Q: The target is the Holliday junction resolvase RusA from Brevibacterium: MTELIVDIHKDMWQTANDRTHWARKAKRTKAVRLLANMTARSQKLTVPTPCIAIAQIGYLAADKSRVDVDNAQPTLKAVIDGITDAGAWADDDSKSVGEISYRRGPRSPVKDHYRIHLKFIDQHVPF

The starting binder is an antibody Fv: VH: EVQLQQSGAELVKPGASVKLSCTASGFTDTYAAMHWVKQRPEQGLEWIGRIYLYNGDTRYDPKFQGKATITADTSSNSAYLQVSSLTSEDTAVYYCARSYPGTFVLDYWGQGTSVTVSS VL: DIQMTQTTSSLSASLGDRVTISCRASQDIDIFANWYQQKPDGTVKLLIYYGWILYSGVPSRFSGSGSGTDYSLTISNLEQEDVATYFCQQAFDLPLTFGGGTKLEIK

A model of the two together, with the target as the first chain:
């Protein structure tokens, strides 16, 4: 199974409802993107294309983070952009990003970190 | 509480190989990574490489490629470092350290294993 | 490879002092600098990661700052147990690399 785990510190985590200044949002997005890029390169990730991507989101133990659970999309987008930067897609096709379903996964085992656990399912099925 | 217990000190001859072990306790997440770090006397720290426990994926600093071999046994929560063709340059303390695979932060370290290569 | 440089190899200070240890990366590493403490007996512990984040259980007298190429570790209100060598490390790219260390002694 092709998979990637990125553990993202809560101070780098971003939600759609975040009211911080634009420059601060860009800084968090850049950091997550770079972390995902390094993580993908470090394991020489190659993702089949076309694929279905399922993201399991491991949330913090603290219940307050639940208010922003629905708004994981900005952080997940940054992770996908990092995978793209690493050249990890099997085909040279940047249009393979963005078709990702996500769901709540197990609570993150890493203190003060959210876990994005991506699983990639190859859609090229021989007849 | 994660603890990393390393094997005991080694005194070995040039040309031989040595295999060091590092066993984690308090570990429930199979997605962790184990790293090996070398420290020669009065020297800094050198990263040798790491292995992901969940899939065996291994990466090395190119300087150690062919010299060091990192393996793991998930059933015992253990990682191993084999250093081959030993020379005086391999005399060092070798640390194991843990990270989660989605970070590159070495949050727990073993006590270190001293290896002495004597001619 | 990214080189991490700690220009101060040793430092002496008094109990209760505030000290700052500097580290410079050979390129922009964003925020991905970590700090470790190595005690005289060889014990190594994480103090600070991602430039400023205090690791759980580390006393609040330790703090980190920096971004880009320049990073620092500050220890306020020095205590005897702070006698150690302090290493910075970059986590931006493989291979992971460490600074040369700064040995702290207390008079």
């Amino acid at each position: 199974m092709t998979e990637l785990i990125v553990d993202i510190h809560k101070d780098m985590w971003q939600t759609a409802n975040d009211r911080t200044h634009w420059a601060r949002k860009a800084k968090r997005t850049k950091a997550v993107r770079l972390l995902a890029n390094m993580t993908a390169r470090s394991q020489k990730l190659t993702v089949p294309t076309p694929c279905i991507a399922i993201a399991q989101i491991g949330y913090l133990a603290a219940d307050k983070s639940r208010v922003d659970v629905d708004n994981a999309q900005p952080t997940l987008k940054a992770v996908i952009d990092g995978i793209t930067d690493a050249g990890a897609w099997a085909d040279d096709d940047s249009k393979s990003v963005g078709e990702i379903s996500y769901r709540r996964g197990p609570r993150s085992p890493v203190k003060d970190h959210y876990r994005i656990h991506l699983k990639f399912i190859d859609q090229h099925v021989p007849f | 509480e994660v603890q990393l217990q390393q094997s005991g000190a080694e005194l070995v001859k040039p040309g031989a190989s040595v295999k060091l072990s590092c066993t984690a306790s308090g570990f429930t997440d199979t997605y962790a990574a184990m790293h090996w770090v070398k420290q020669r006397p009065e020297q800094g720290l050198e990263w040798i490489g790491r292995i992901y426990l969940y899939n065996g994926d291994t990466r090395y600093d190119p300087k150690f490629q062919g010299k060091a071999t990192i393996t793991a046994d998930t059933s015992s929560n253990s990682a191993y470092l084999q250093v081959s063709s030993l020379t005086s340059e391999d005399t060092a303390v070798y640390y194991c350290a843990r990270s989660y695979p989605g970070t590159f932060v070495l949050d727990y370290w073993g006590q270190g294993t001293s290896v002495t290569v004597s001619s | 490879d990214i080189q991490m440089t700690q220009t101060t190899s040793s430092l002496s200070a008094s109990l209760g002092d505030r000290v700052t240890i500097s580290c410079r990366a050979s390129q922009d590493i964003d925020i991905f600098a970590n700090w470790y403490q190595q005690k005289p007996d060889g014990t190594v512990k994480l103090l600070i990661y991602y430039g400023w984040i205090l690791y759980s259980g580390v006393p609040s007298r330790f703090s980190g700052s920096g971004s880009g190429t320049d990073y620092s570790l500050t220890i306020s209100n020095l205590e005897q147990e702070d006698v150690a060598t302090y290493f910075c490390q970059q986590a931006f790219d493989l291979p992971l690399t460490f600074g040369g260390g700064t040995k702290l002694e207390i008079k």

Where do they meet?

A: The site spans a helical face of the target, including L34, L35, M38 and S42, strands carrying I5, D7 and H113, and a loop around P109. Numbering runs sequentially along each chain. All structures and binding effects here are computed predictions, not measurements.

Q: Is predicted binding gained or reduced with F to H at heavy-chain position 104?

A: Neither; it's about unchanged. In CDR-H3, F104 lies against the target's L35, M38, T39 and S42. Histidine keeps M38 and hydrogen-bonds to S42, so a polar bond may offset the lost packing. The phenylalanine stays.

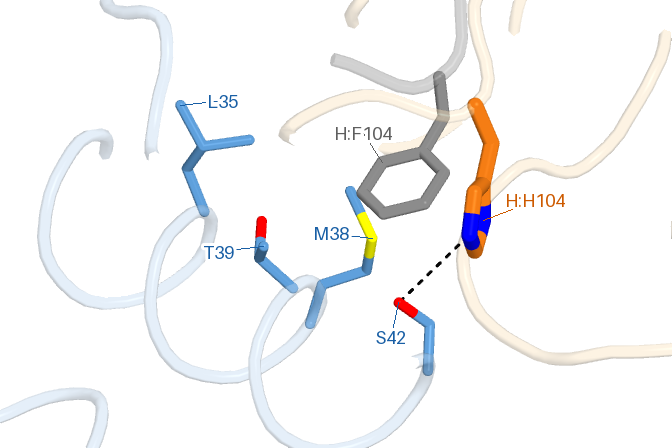
Heavy-chain F to H at 104 beside target L35, M38, T39 and S42, with the old side chain gray, the new one orange and target residues blue. Dashes in these pictures mark polar contacts in a single prediction; the description keeps to bonds found in a majority of the models.

Q: What is the predicted verdict on P to L at heavy-chain 101 with W to D at light-chain 52: help, hindrance or neither?

A: A large hindrance. P101 in CDR-H3 rests on the target's I5, and W52 in CDR-L2 grazes its D11. The variant has no reliable pose. Loosening the loop or placing an acid near D11 could each be responsible.

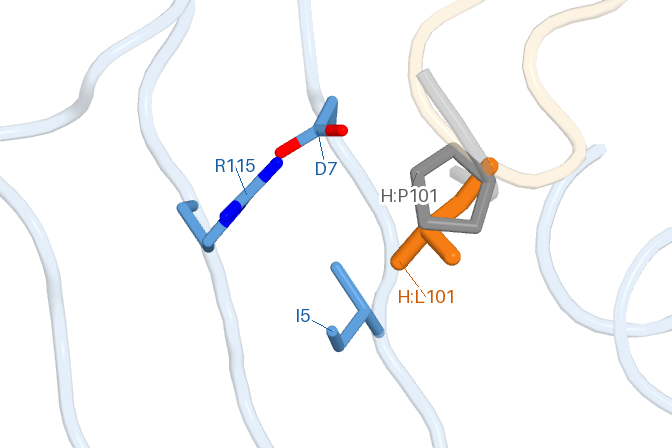
Heavy-chain P to L at 101, laid onto the earlier pose, with target I5, D7 and R115.

Q: Does R to Y at heavy-chain 50 make this a better binder in the predictions?

A: No, a worse one. R50 in CDR-H2 hydrogen-bonds to the backbone of the target's S42, while tyrosine makes no steady contact. Heavy-chain Y100 also loses its bond to the target's P109 backbone. Arginine's flexible reach seems to matter.

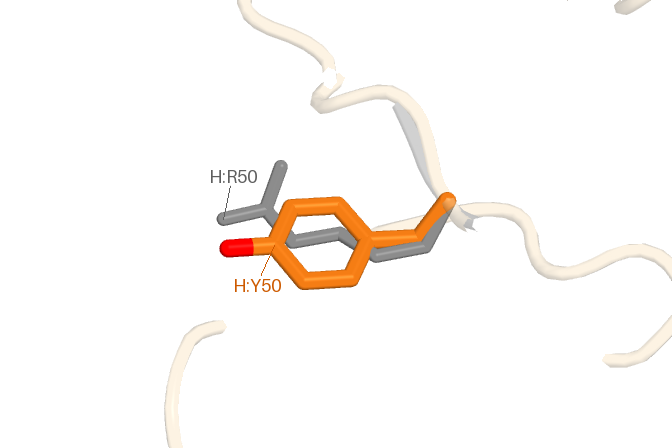
Heavy-chain R to Y at 50, with the old binder laid onto the new pose and no target residue close enough to draw.

Q: Consider D to F at light-chain 30. Does it raise, lower or preserve predicted binding?

A: It raises it. In CDR-L1, D30 touches only the target's L34, whereas phenylalanine covers K30, A31 and L34. A ring probably suits this patch, including the lysine's hydrocarbon stem, better than a short acid. This becomes the best design so far.

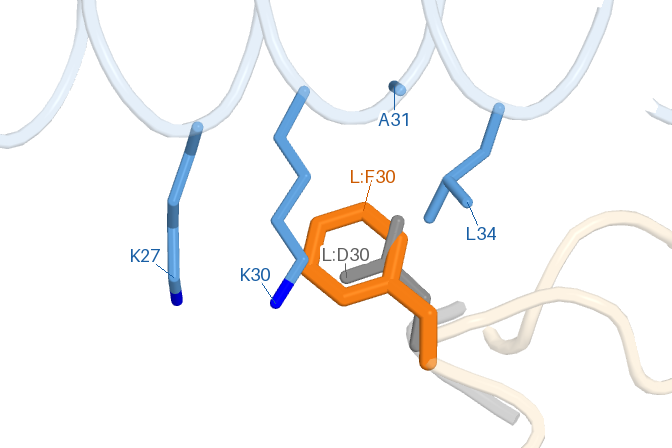
Light-chain D to F at 30 with target K27, K30, A31 and L34.

Q: Is modelled binding gained or reduced with Y to F at light-chain 49?

A: Neither; it's much the same. This framework residue sits against the target's H9 and H113 with either ring, suggesting that the hydroxyl contributes little. The tyrosine stays.

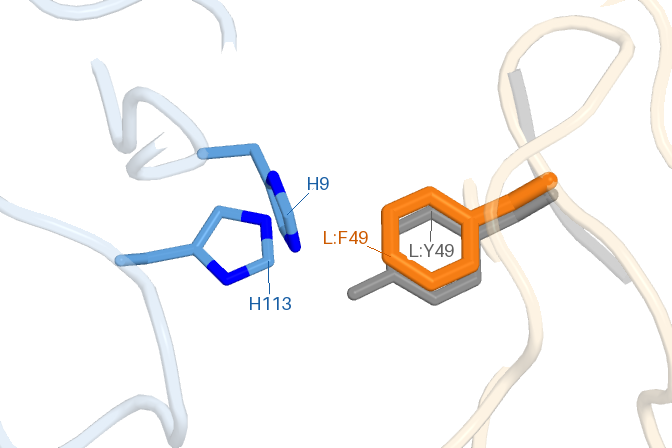
Light-chain Y to F at 49 with target H9 and H113.

Q: Is Y to N at heavy-chain 52 expected to help, hinder or do neither?

A: It hinders. Y52 in CDR-H2 only brushes the target's S42 and Q43, and asparagine brushes Q43 alone. Heavy-chain R59 loses its bonds to their backbones, although other contacts form, including one from heavy-chain R50 to S42. The bulkier residue may support its neighbours, but its own contacts explain little.

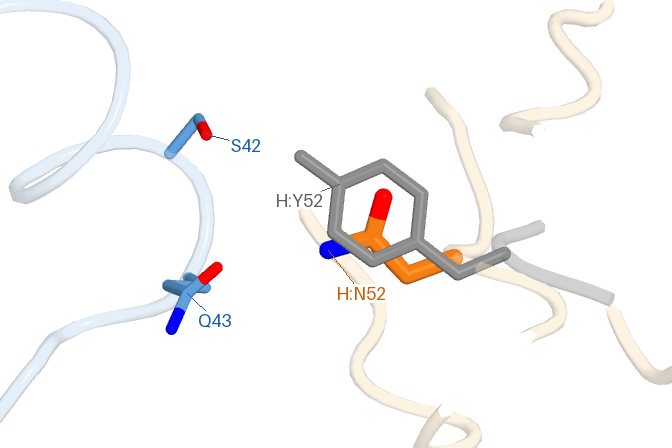
Heavy-chain Y to N at 52 with target S42 and Q43.

Q: Do R to Q at heavy-chain 59 and F to L at light-chain 30 make a better predicted binder?

A: No, a worse one. R59 in CDR-H2 bonds to the target's backbone at S42 and Q43 and lies along Q43 and K44; the shorter glutamine merely skims R41 and S42. Leucine keeps the target's K30 and A31 but gives up L34. Either loss could account for the drop.

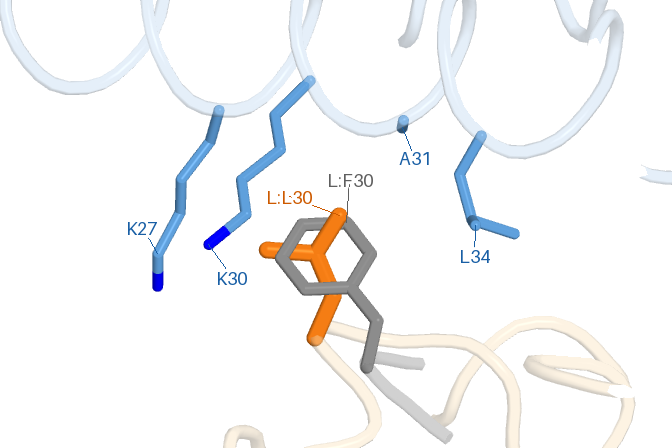
Light-chain F to L at 30 with target K27, K30, A31 and L34.

Q: Consider G to R at heavy-chain 102 with T to N at 103. Do they raise, lower or preserve computed binding?

A: They lower it sharply. In CDR-H3, G102 bonds through its backbone to the target's T39, and T103 lightly touches D7. The pose shifts: arginine forms a salt bridge with the target's D85 but lies near its positive R33, and asparagine grazes N37 and M38. The original fit may lack room for arginine, though neither change is tested alone.

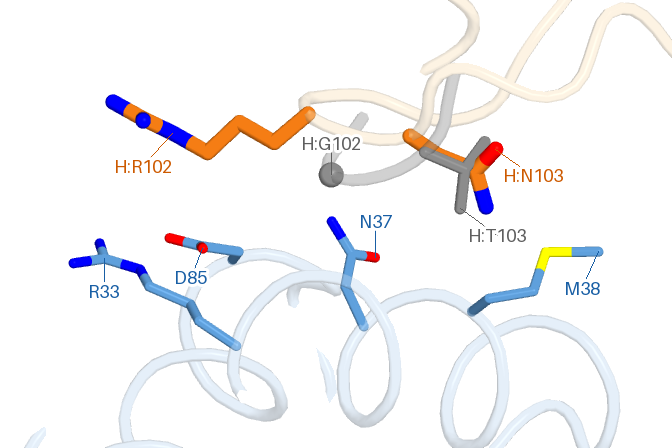
Heavy-chain G to R at 102 and T to N at 103, with the old binder laid onto the new pose, beside target R33, N37, M38 and D85.

Q: Is predicted binding gained or reduced with Y to E at heavy-chain 54 and T to D at 103?

A: Greatly reduced. Y54 in CDR-H2 sits at the edge of the target's E3, and T103 beside its D7. No dependable pose emerges. Each change puts an acid near an acid, so repulsion is a plausible cause.

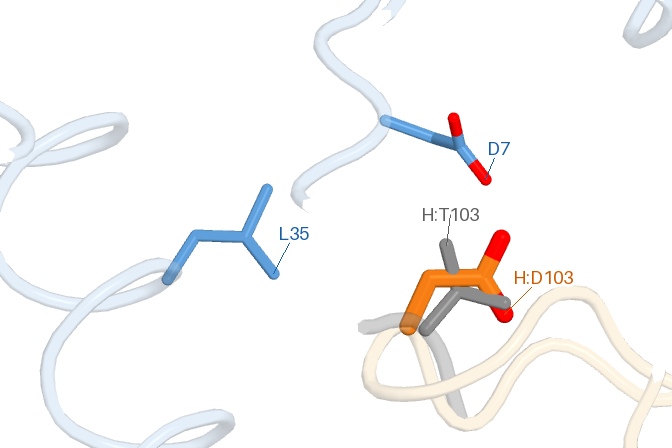
Heavy-chain T to D at 103, laid onto the earlier pose, with target D7 and L35.

Q: What do the predictions make of Y to W at heavy-chain 100: help, hindrance or neither?

A: Neither, really. Y100 in CDR-H3 rests on the target's V110, and tryptophan adds H113. The larger ring fits without evident benefit, so the tyrosine stays.

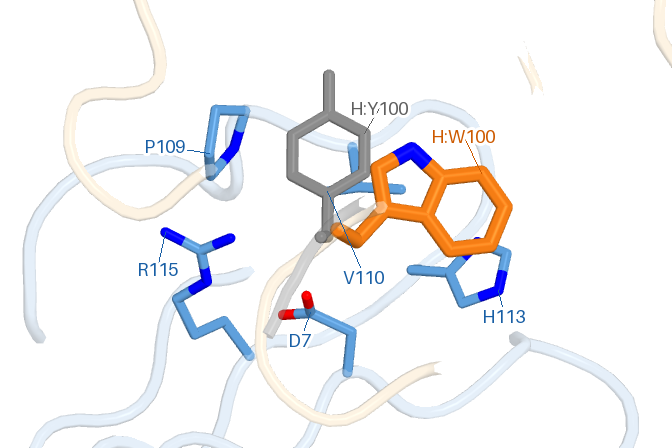
Heavy-chain Y to W at 100 with target D7, P109, V110, H113 and R115.

Q: Do A to Y at heavy-chain 33 and V to F at 105 make a better modelled binder?

A: Yes, they do. Neither A33 in CDR-H1 nor V105 in CDR-H3 contacts the target steadily. Tyrosine just reaches its Q43, and phenylalanine settles against H113. Heavy-chain G102 gains bonds to the target's D7, as does heavy-chain R50 to S42. The rings may fill empty space, but their effects can't be separated. This candidate is now the best design so far.

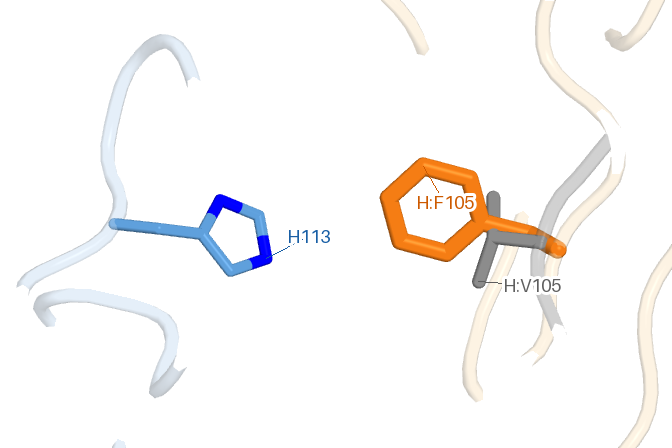
Heavy-chain V to F at 105 with target H113.

Q: Consider Y to H at heavy-chain 52 with Y to F at light-chain 50. Is predicted binding raised, lowered or preserved?

A: Lowered. Histidine loses the tyrosine's faint contact with the target's I5, and heavy-chain R50 loses a bond to S42. In CDR-L2, either ring at 50 lies on the target's M12. That points tentatively to position 52, where a smaller residue has already done worse.

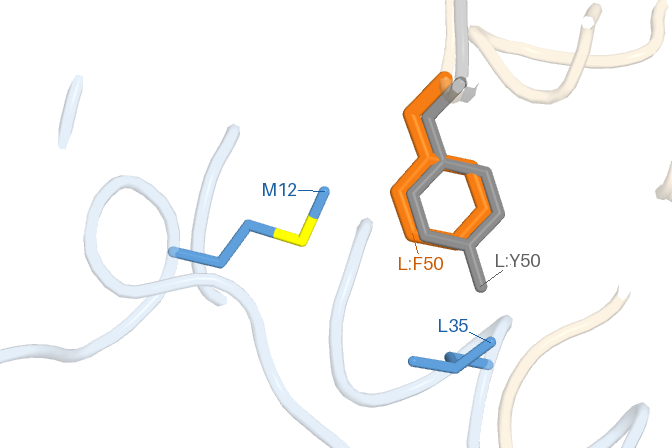
Light-chain Y to F at 50 with target M12 and L35.

Q: Is computed binding gained or reduced with P to L at heavy-chain 101 and F to P at 104?

A: Reduced. Leucine leaves the target's I5 for Q43, and proline retains only M38 of the patch that F104 covers. Heavy-chain G102 also loses a bond to the target's D7. Moving a proline probably reshapes CDR-H3, though blame can't be assigned to one change.

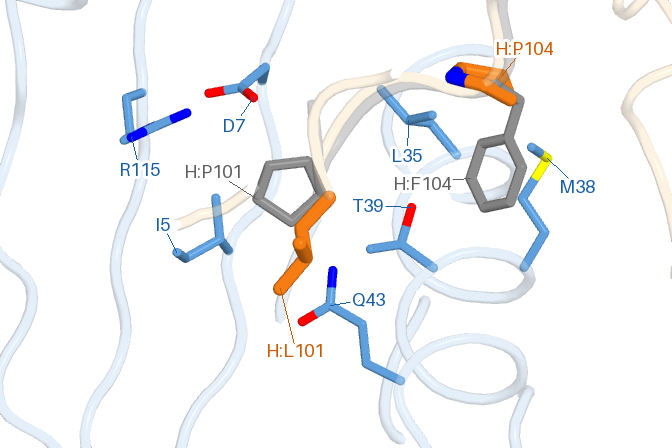
Heavy-chain F to P at 104 and P to L at 101 with target I5, D7, L35, M38, T39, Q43 and R115.

Q: What is the predicted verdict on F to A at heavy-chain 105 with L to N at light-chain 94: help, hindrance or neither?

A: A hindrance. Alanine no longer reaches the target's H113, and in CDR-L3 asparagine only grazes S42, where leucine sits snugly. The bonds to the target's D7 pass from heavy-chain G102 to a backbone pairing at P101. Both changes remove nonpolar surface, and either may matter.

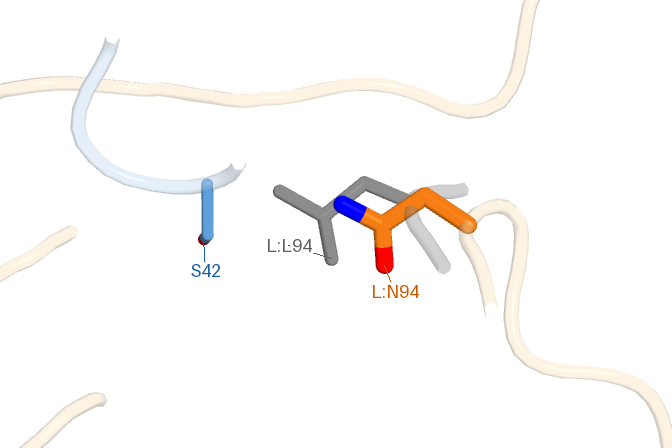
Light-chain L to N at 94 with target S42.

Q: Do Y to R at heavy-chain 52 and F to V at light-chain 92 make a better predicted binder?

A: No, it's hardly different. Arginine trades a faint contact with the target's I5 for a hydrogen bond to Q43. In CDR-L3, valine loses the target's L34 but keeps M38 and the backbone bond to R41. The effects may be small or may cancel, and neither change is kept.

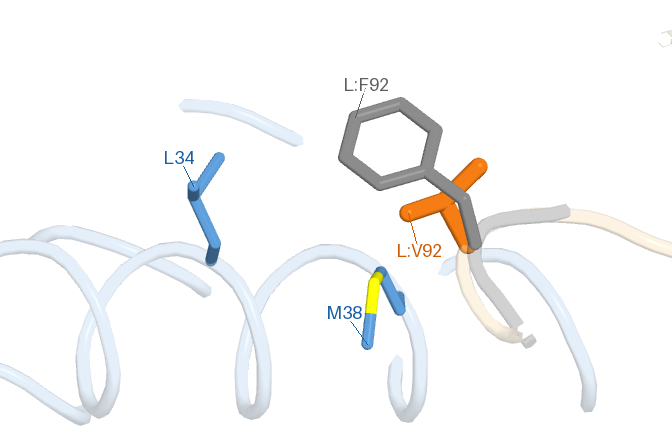
Light-chain F to V at 92 with target L34 and M38.

Q: Which design is best overall?

A: The one with D to F at light-chain 30, A to Y at heavy-chain 33 and V to F at heavy-chain 105. It is predicted to bind better than the start, with a confidently modelled interface.

Its sequence is: VH: EVQLQQSGAELVKPGASVKLSCTASGFTDTYAYMHWVKQRPEQGLEWIGRIYLYNGDTRYDPKFQGKATITADTSSNSAYLQVSSLTSEDTAVYYCARSYPGTFFLDYWGQGTSVTVSS VL: DIQMTQTTSSLSASLGDRVTISCRASQDIFIFANWYQQKPDGTVKLLIYYGWILYSGVPSRFSGSGSGTDYSLTISNLEQEDVATYFCQQAFDLPLTFGGGTKLEIK

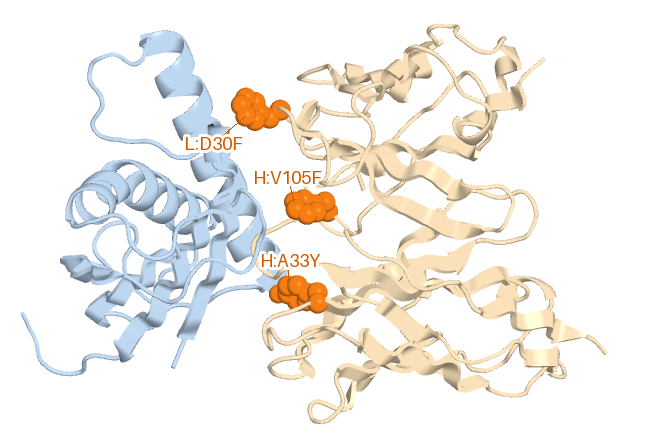
The final complex, target pale blue and binder pale orange, with side chains that differ from the start as orange spheres.

Q: What does this target want from a binder?

A: The predictions favor aromatic cover on its helical face: phenylalanine at light-chain 30 over the target's K30, A31 and L34, alongside light-chain F32 and heavy-chain F104, where histidine also serves. They favor heavy-chain Y33 and F105 as a pair, and accept either ring tried at light-chain 49 and heavy-chain 100.

Polar contacts complete the modelled interface. Heavy-chain R50 and R59 bond to the backbone of the target's S42, and heavy-chain G102 bonds to D7. Salt bridges join heavy-chain D29 to the target's R115 and light-chain D93 to its R41, though neither is tested.

The predictions disfavor replacing R50 with tyrosine or shrinking heavy-chain 52 to asparagine. On evidence from paired changes only, they also argue against disturbing heavy-chain 101 to 103 or placing acids near the target's E3, D7 and D11.